Scientist: The target is a bacterial DUF1905 domain-containing protein, possibly just one domain of it, paired with a 91-residue minibinder.

Target sequence: MHRFSAVIKIIGVNPYVHVPEDVLKAVYKQAGKDRGKIPVQITIDGHAFPQTLIKYSGDWRLYLNTPMRKAAGKEVGDTAIFEIAYDAVSREIPMHPKFKTALTKNKEAETVFEGLRPSLKQEIVRYLSHLKTEESLERNVVRAINFLLGKERFIGRDKP

Starting binder: GKSKEEIERRANQVLDKVLFEAYKIKDEKEARGEPTMLSPEELYKVVKYYFEEARLSKEEMKLFFEKLKLEVGDIVQDSVLEAVREKFLNQ

Computed backbone of the complex, before any changes:
């Protein structure tokens, strides 16, 4: 991983840091690319997160969301120590264990889910992966099962 | 008034719809290679639509925003969330 120090800035609603050019060159070399977004693994004062490195209008930025800043105890205007490396690992989103358990308990829903085209399976899995509270996750796992059974609209779709 | 259970149920229904739409916007931005934090206008539009559809009371709106804050920190700056909340609760 490549290490650098940076001051947290903001543009519009997007907190970010400037990534030094030598670090950028190393990350792009690792990725085998010369432009575009790059999946990276980062640490912020020792706290690890996946992120995407973006070059926008000739300026390289590492965007920082609220969980990242809260974990590091940092705010806009603060300096933090960053480590960054290309993340060659697939970004396929694993199924949440609670959804997997719910499918195992409902054979009809499981059969429908297994028969879905891959993109639709991933839409369901991705949406559930965004939910942060157990309450919202459990409620939406029930909704997903009902959707697979044809009983409820879900993810902007009337039927599976 | 409504029972606390009914207030929570209605807030949760709107929350689920707003979460889906907000993360859809985030996913579309990500696909375009854009920064993924939602603007005040983007969040306001989604919240307004579903508040009007459900005709939420101010009490239901308050609970909605408490719950929303726990879910969207990765795509909504705290200042944006508060600005949108103020548009609905400080009228």
């Amino acid at each position: 991983m490549h290490r650098f120090s940076a001051v947290i800035k903001i543009i519009g609603v997007n907190p970010y840091v400037h990534v030094p050019e030598d670090v950028l060159k190393a990350v792009y070399k690792q990725a085998g690319k010369d432009r575009g977004k790059i999946p990276v693994q980062i640490t912020i004062d020792g706290h690890a997160f996946p992120q995407t490195l973006i070059k926008y209008s000739g300026d390289w930025r590492l965007y920082l969301n609220t969980p990242m800043r809260k974990a590091a105890g940092k705010e806009v205007g603060d300096t933090a120590i960053f480590e960054i490396a290309y993340d060659a690992v697939s970004r396929e989103i694993p199924m949440h264990p609670k959804f997997k358990t719910a499918l195992t308990k409902n054979k009809e829903a499981e059969t429908v889910f297994e028969g879905l085209r891959p993109s639709l399976k991933q839409e369901i899995v991705r949406y559930l992966s965004h939910l942060k509270t157990e309450e919202s996750l459990e409620r939406n796992v029930v909704r997903a099962i009902n959707f697979l059974l044809g009983k409820e609209r879900f993810i902007g779709r009337d039927k599976p | 008034g409504k029972s606390k259970e009914e207030i929570e149920r209605r807030a949760n229904q709107v929350l689920d719809k707003v979460l889906f739409e907000a993360y859809k916007i985030k996913d579309e931005k990500e696909a375009r290679g854009e920064p993924t934090m939602l603007s005040p206008e983007e969040l306001y539009k989604v919240v307004k639509y579903y508040f009007e559809e459900a005709r939420l009371s101010k009490e239901e709106m308050k609970l909605f925003f408490e719950k929303l804050k726990l879910e969207v920190g990765d795509i909504v700056q705290d200042s944006v969330l508060e600005a949108v909340r103020e548009k609905f609760l400080n009228q």

Where does the binder sit?

Colleague: Its first and third helices meet a largely helical patch, rich in basic residues, around target Y127, K132 and R139, while its loops reach toward target V13 and N14. All structures and effects here are predicted, with no binding measurements behind them.

Scientist: The first trial is K29R, at a helix 1 position with no lasting target contact. How does it rank against the starting design?

Colleague: Far below it in predicted binding, with no reliable placement on the target. The charge is conserved, and the contacts offer no explanation.

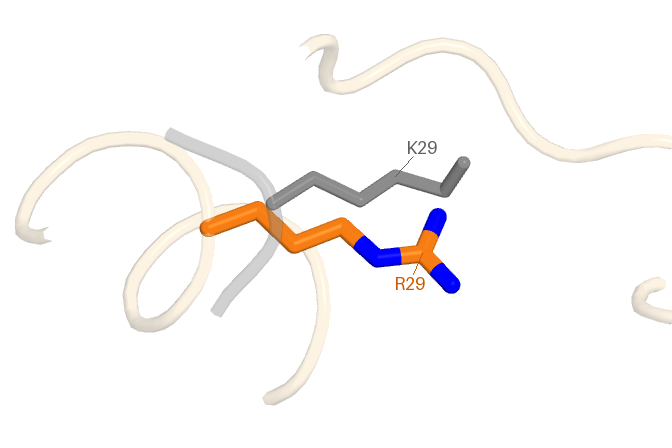
K29R on the earlier pose, with the old side chain gray and the new one orange; target residues, blue in these close-ups, are too distant to appear. Here and below, any dashes link polar atoms that lie close in one sampled model; the description keeps to bonds found in a majority of the models.

Scientist: Binder Q77, in a loop, rests against target P15 and hydrogen-bonds to R69. Does Q77E give the target a stronger partner?

Colleague: No, a weaker one is predicted. Glutamate keeps the P15 contact and forms a salt bridge with R69. Perhaps that pairing fails to repay the cost of pulling a charge out of water.

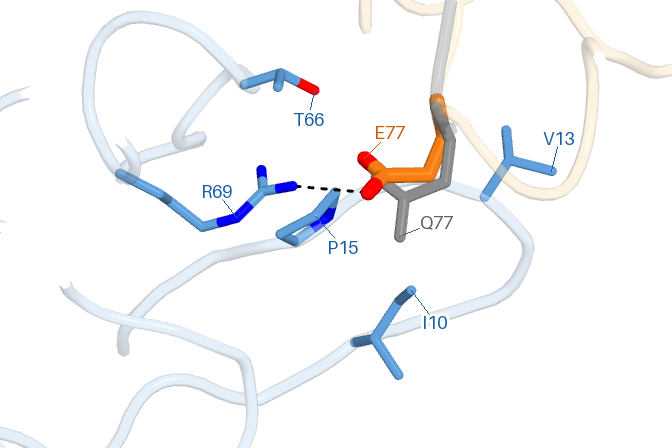
Q77E with target P15 and R69.

Scientist: Binder E71, in helix 3, lies against target K132 and T133, hydrogen-bonding to their backbone and to the T133 and S136 side chains. Does E71W weaken the interaction?

Colleague: Yes, severely in the prediction, and no dependable pose remains. A bulky indole probably cannot replace a carboxylate that accepts hydrogen bonds from several directions.

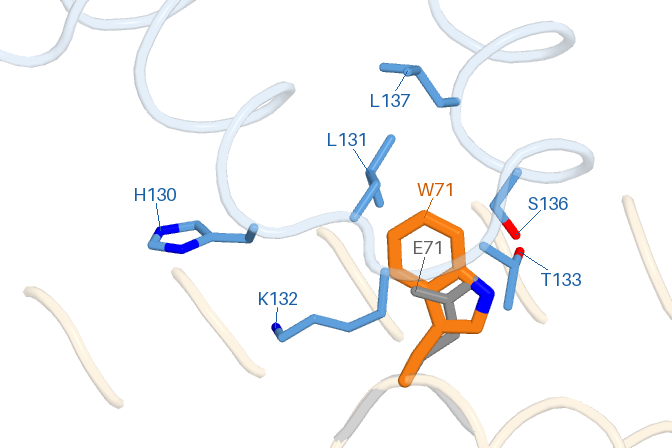
E71W on the earlier pose, with target K132, T133 and S136.

Scientist: Binder D27, in helix 1, only grazes target R126 and H130. Where does D27N rank?

Colleague: Far below the starting design in predicted binding, with its placement uncertain. The shape hardly changes, so the negative charge may matter near R126 even without close contact.

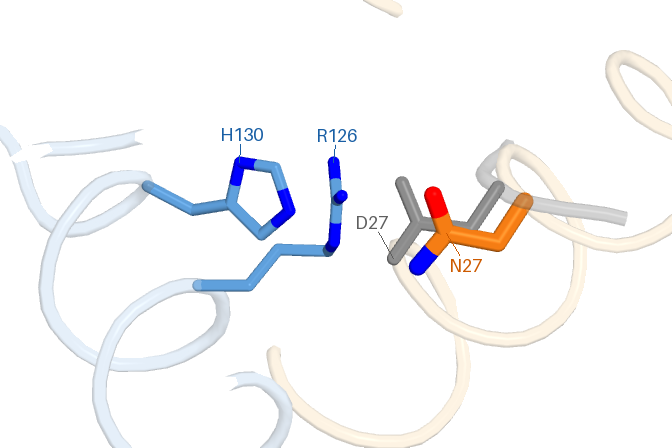
D27N on the earlier pose, with target R126 and H130.

Scientist: Binder F20, also in helix 1, nestles against target Y127 and I155. Does F20Y make a stronger partner?

Colleague: Yes, a stronger one is predicted, and it becomes the best design so far. The ring keeps both contacts while the hydroxyl hydrogen-bonds to target E123. The gain likely comes from adding a polar bond without giving up packing.

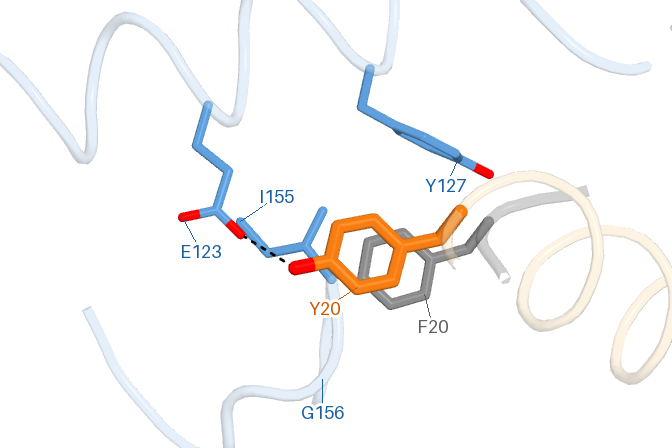
F20Y with target E123, Y127 and I155.

Scientist: Binder V76, in a loop, just brushes target T66. Does V76T weaken the interaction?

Colleague: Yes, the predicted loss is large. Threonine makes no stable target contact. Binder P35 and M37 gain contacts around target V13 and N14, but binder P40, G73 and E71 lose ones with target V13, T66 and K132, respectively. The loop may need a nonpolar side chain to hold its shape.

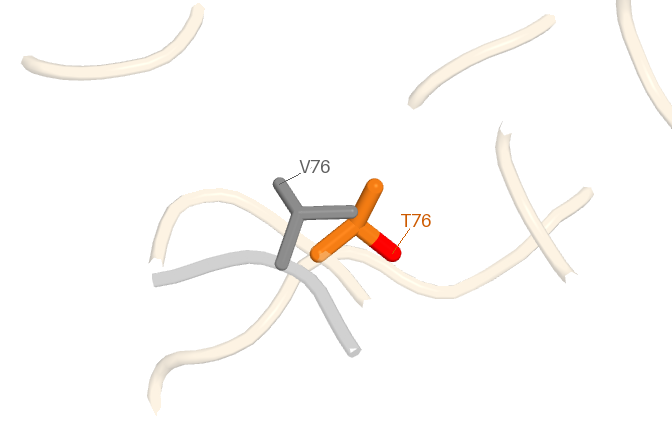
V76T, with no target residue close enough to show.

Scientist: How does E71Q rank, given binder E71's hydrogen bonds around target K132, T133 and S136?

Colleague: Below the best design so far in predicted binding. Glutamine keeps several of those bonds but no longer packs against T133, and binder K67 loses its salt bridge to target E135. Together with the tryptophan result, this suggests the site prefers both glutamate's shape and its charge.

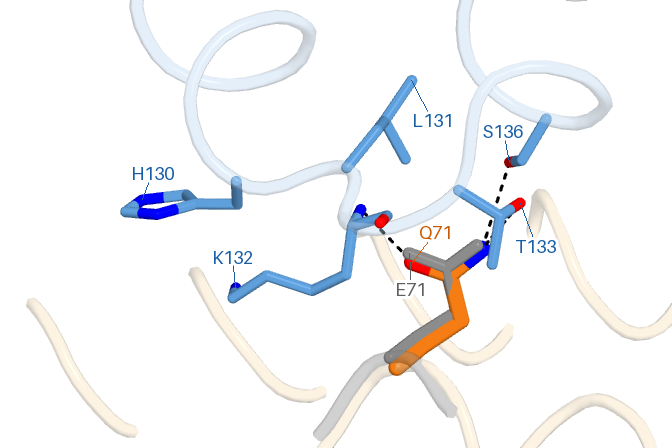
E71Q with target K132, T133 and S136.

Scientist: In helix 1, binder E8 sits near the like-charged target E135, and binder A31 skims target K37. Does E8F+A31Y make a stronger partner?

Colleague: No, an equivalent one is predicted, so neither is kept. F8 finds no regular contact, and Y31 still only skims K37. Removing the apparent repulsion brings no evident benefit, though the substitutions could mask each other.

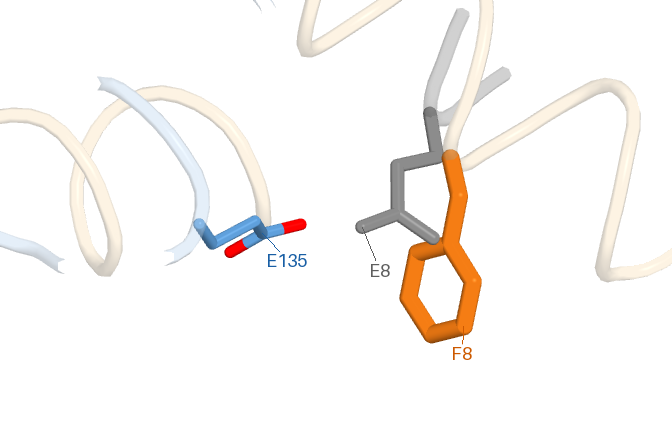
E8F with target E135.

Scientist: Binder E34, in a loop, leans on target Y56. Does E34R weaken the interaction?

Colleague: Yes, the modelled interaction is much weaker. Arginine loses that contact, and binder E30, P40 and E71 lose contacts with target K37, V13 and K132, respectively. Reversing the charge beside a basic surface may unsettle the wider fit.

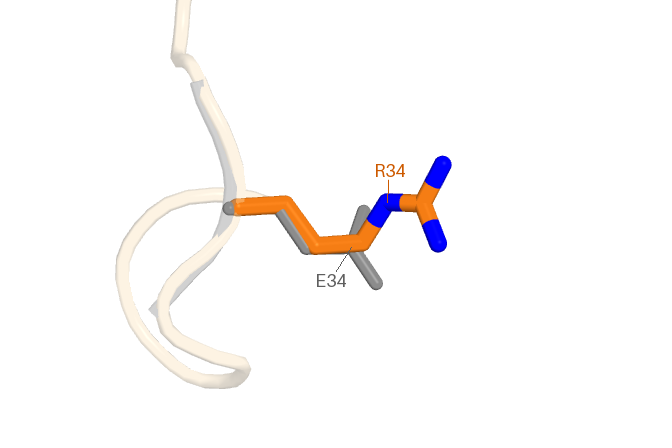
E34R, with the old binder laid onto the new pose and no target residue close enough to show.

Scientist: Binder Y23, in helix 1, packs against target H130 and hydrogen-bonds to K132. Where does Y23K rank?

Colleague: Far below the best design so far in predicted binding, with no trustworthy pose. Lysine removes the ring and brings positive charge near target K132, and either could be responsible.

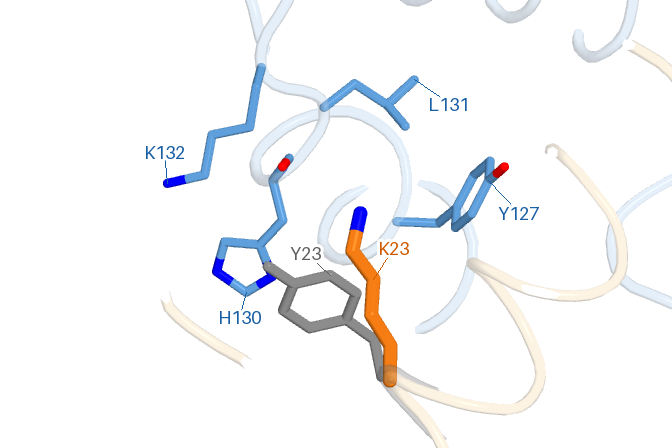
Y23K with target Y127, H130 and K132.

Scientist: Q13N+Y23F changes that same tyrosine along with binder Q13, a helix 1 residue with no persistent target contact. Is this a stronger partner?

Colleague: Yes, a stronger one is predicted, and both carry forward in the best design so far. N13 hydrogen-bonds to target R143, while F23 gives up the K132 bond and packs against Y127 and H130. Binder K26 and D27 now engage target H130, and D27 also meets R126, though binder D78 loses a salt bridge to target K70. Helix 1 seems better seated, but neither substitution can take the credit alone.

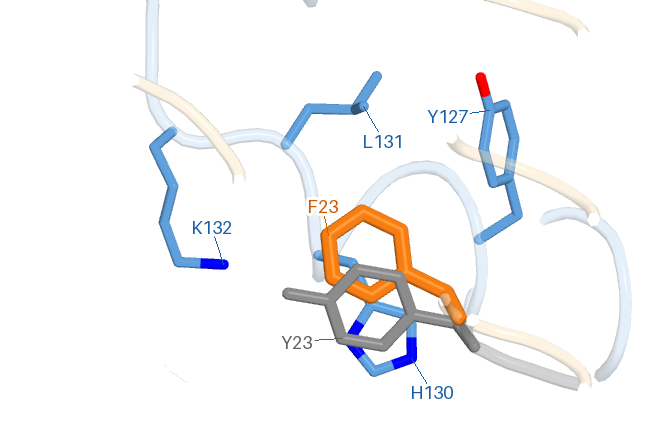
Y23F with target Y127, H130 and K132.

Scientist: Binder F23 touches target Y127 and H130, while binder P40, in helix 2, now has no steady target contact. Does F23Y+P40E weaken the interaction?

Colleague: No, predicted binding is essentially unaffected, and the pair is not kept. Tyrosine regains the K132 bond but loses Y127, binder K26 leaves target H130, and E40 stays unengaged. Either ring seems acceptable, unless P40E hides a difference.

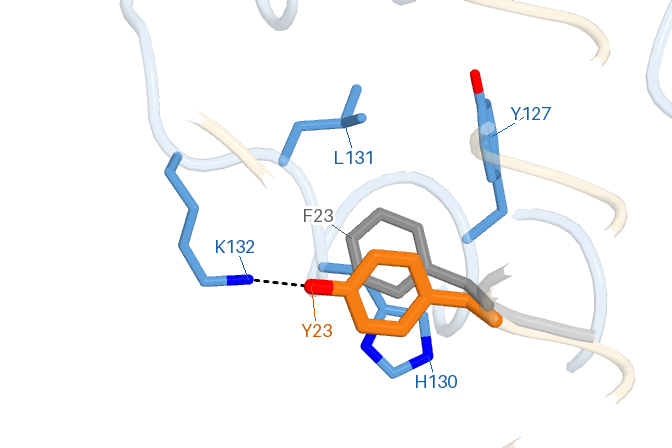
F23Y with target Y127, H130 and K132.

Scientist: Binder M37, in a loop, rests on target N14, and binder D78, in helix 4, now lacks a stable partner. How does M37S+D78E rank?

Colleague: Far below the best design so far in predicted binding. Neither new residue holds a target contact, the binder shifts, and its D74 loses a salt bridge to target K132. Lost methionine packing is a plausible cause, but D78E could contribute.

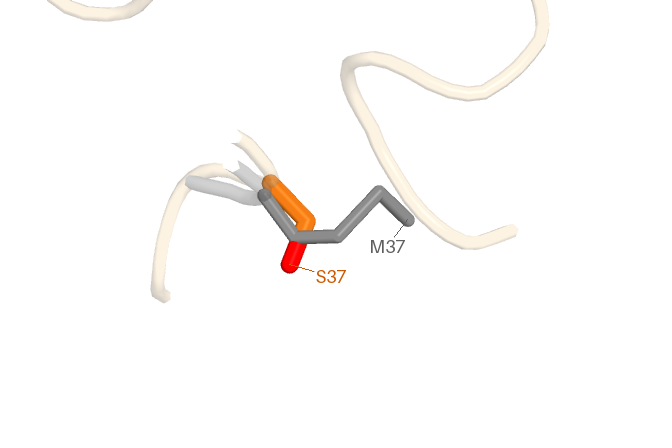
M37S, with the old binder laid onto the new pose and no target residue close enough to show.

Scientist: Binder D27 now lies against target R126 and hydrogen-bonds to H130. Does D27E make a stronger partner?

Colleague: No, an equivalent one is predicted, so aspartate stays. Glutamate keeps the H130 bond and makes a salt bridge with R126, while binder Q77 gains a bond to the backbone of target V13. Alongside the earlier asparagine result, this suggests charge matters more than length.

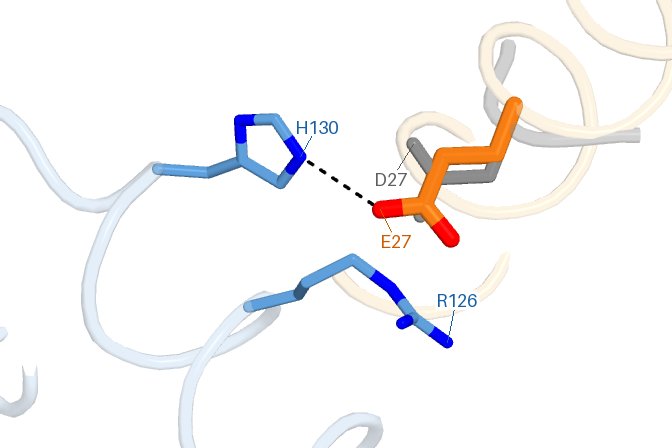
D27E with target R126 and H130.

Scientist: Binder A54, in helix 2, has no sustained contact with the target. Does A54G weaken the interaction?

Colleague: No, the predicted interaction tightens, making this the best design so far. Glycine makes no lasting contact either, and it usually destabilizes helices, so the contacts leave this gain unexplained.

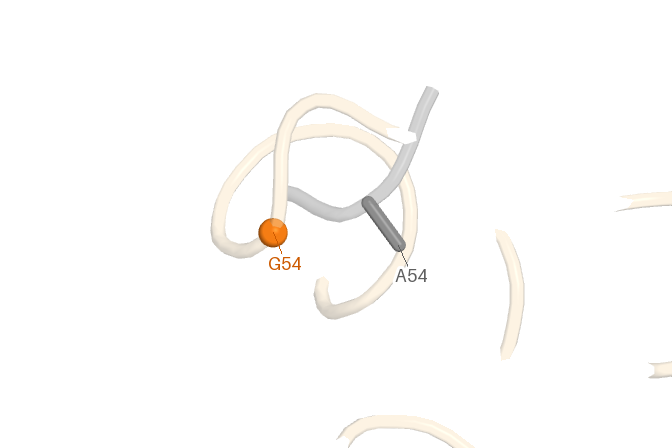
A54G, with no target residue close enough to show.

Scientist: Binder N13 hydrogen-bonds to target R143, and binder Y20 bonds to target E123 while packing against it, Y127 and I155. Where does N13D+Y20F rank?

Colleague: Level with the best design so far in predicted binding, so it is not adopted. D13 forms a salt bridge with R143, and F20 keeps the packing but loses the hydrogen bond. Since the hydroxyl helped earlier, a gain and a loss may be cancelling.

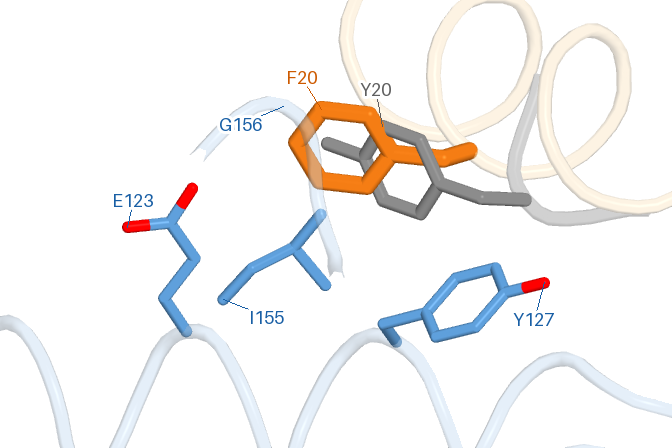
Y20F with target E123, Y127 and I155.

Scientist: Binder P35, in a loop, lightly touches target N14. Does P35R make a stronger partner?

Colleague: No, an equivalent one is predicted, and proline stays. Arginine finds no steady partner, although binder F23 picks up packing against target Y127. The position is probably too peripheral to matter much.

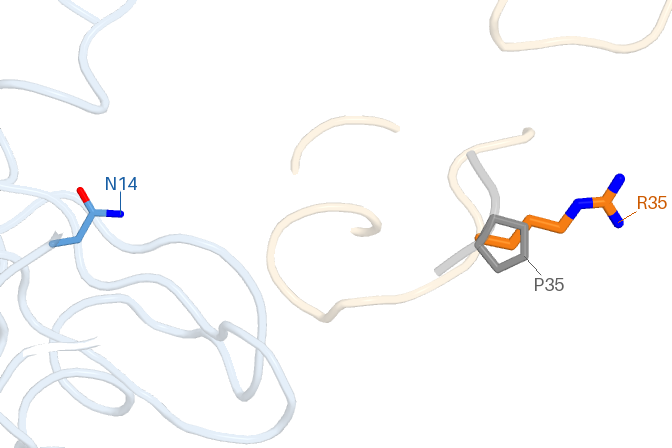
P35R with target N14.

Scientist: Which design is best overall?

Colleague: The one carrying Q13N+F20Y+Y23F+A54G. Its predicted binding is far better than the starting design's, and its interface is modelled with confidence.

Final binder: GKSKEEIERRANNVLDKVLYEAFKIKDEKEARGEPTMLSPEELYKVVKYYFEEGRLSKEEMKLFFEKLKLEVGDIVQDSVLEAVREKFLNQ

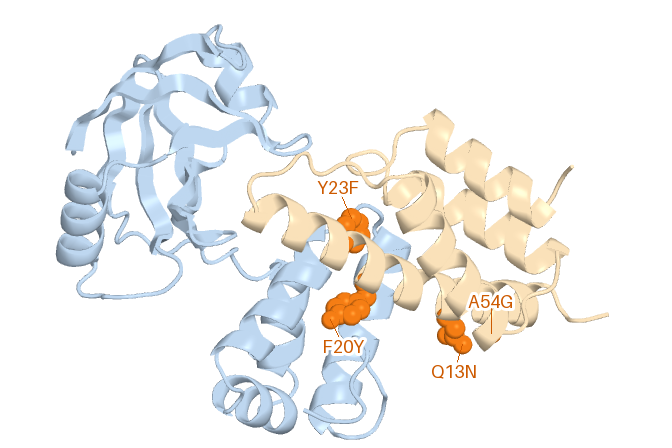
The final complex, with the target pale blue, the binder pale orange and the side chains that differ from the start as orange spheres.

Scientist: What does this target want from a binder?

Colleague: The predictions favor aromatic rings surrounded by acidic and polar groups. On helix 1, that means tyrosine at 20 to cover target Y127 and I155 and bond to E123, phenylalanine or tyrosine at 23 against target H130, and an acid at 27 near target R126. Asparagine, or possibly aspartate, at 13 meets target R143. Binder D16 pairs with target R139 and R143 and bonds to N140, though no trial tests it.

On helix 3, they favor glutamate at 71 for the hydrogen bonds around target K132, T133 and S136. Nearby, the unvaried binder K67 and D74 pair with target E135 and K132, and binder L70 packs against target T133. Glycine at binder position 54 is favored for no visible reason.

The predictions argue against neutralizing binder positions 27 or 71, putting a positive charge at 23 or 34, or making M37S+D78E. They also disfavor the mild-looking K29R, V76T and Q77E, so neither chemical similarity nor a new salt bridge guarantees a better design.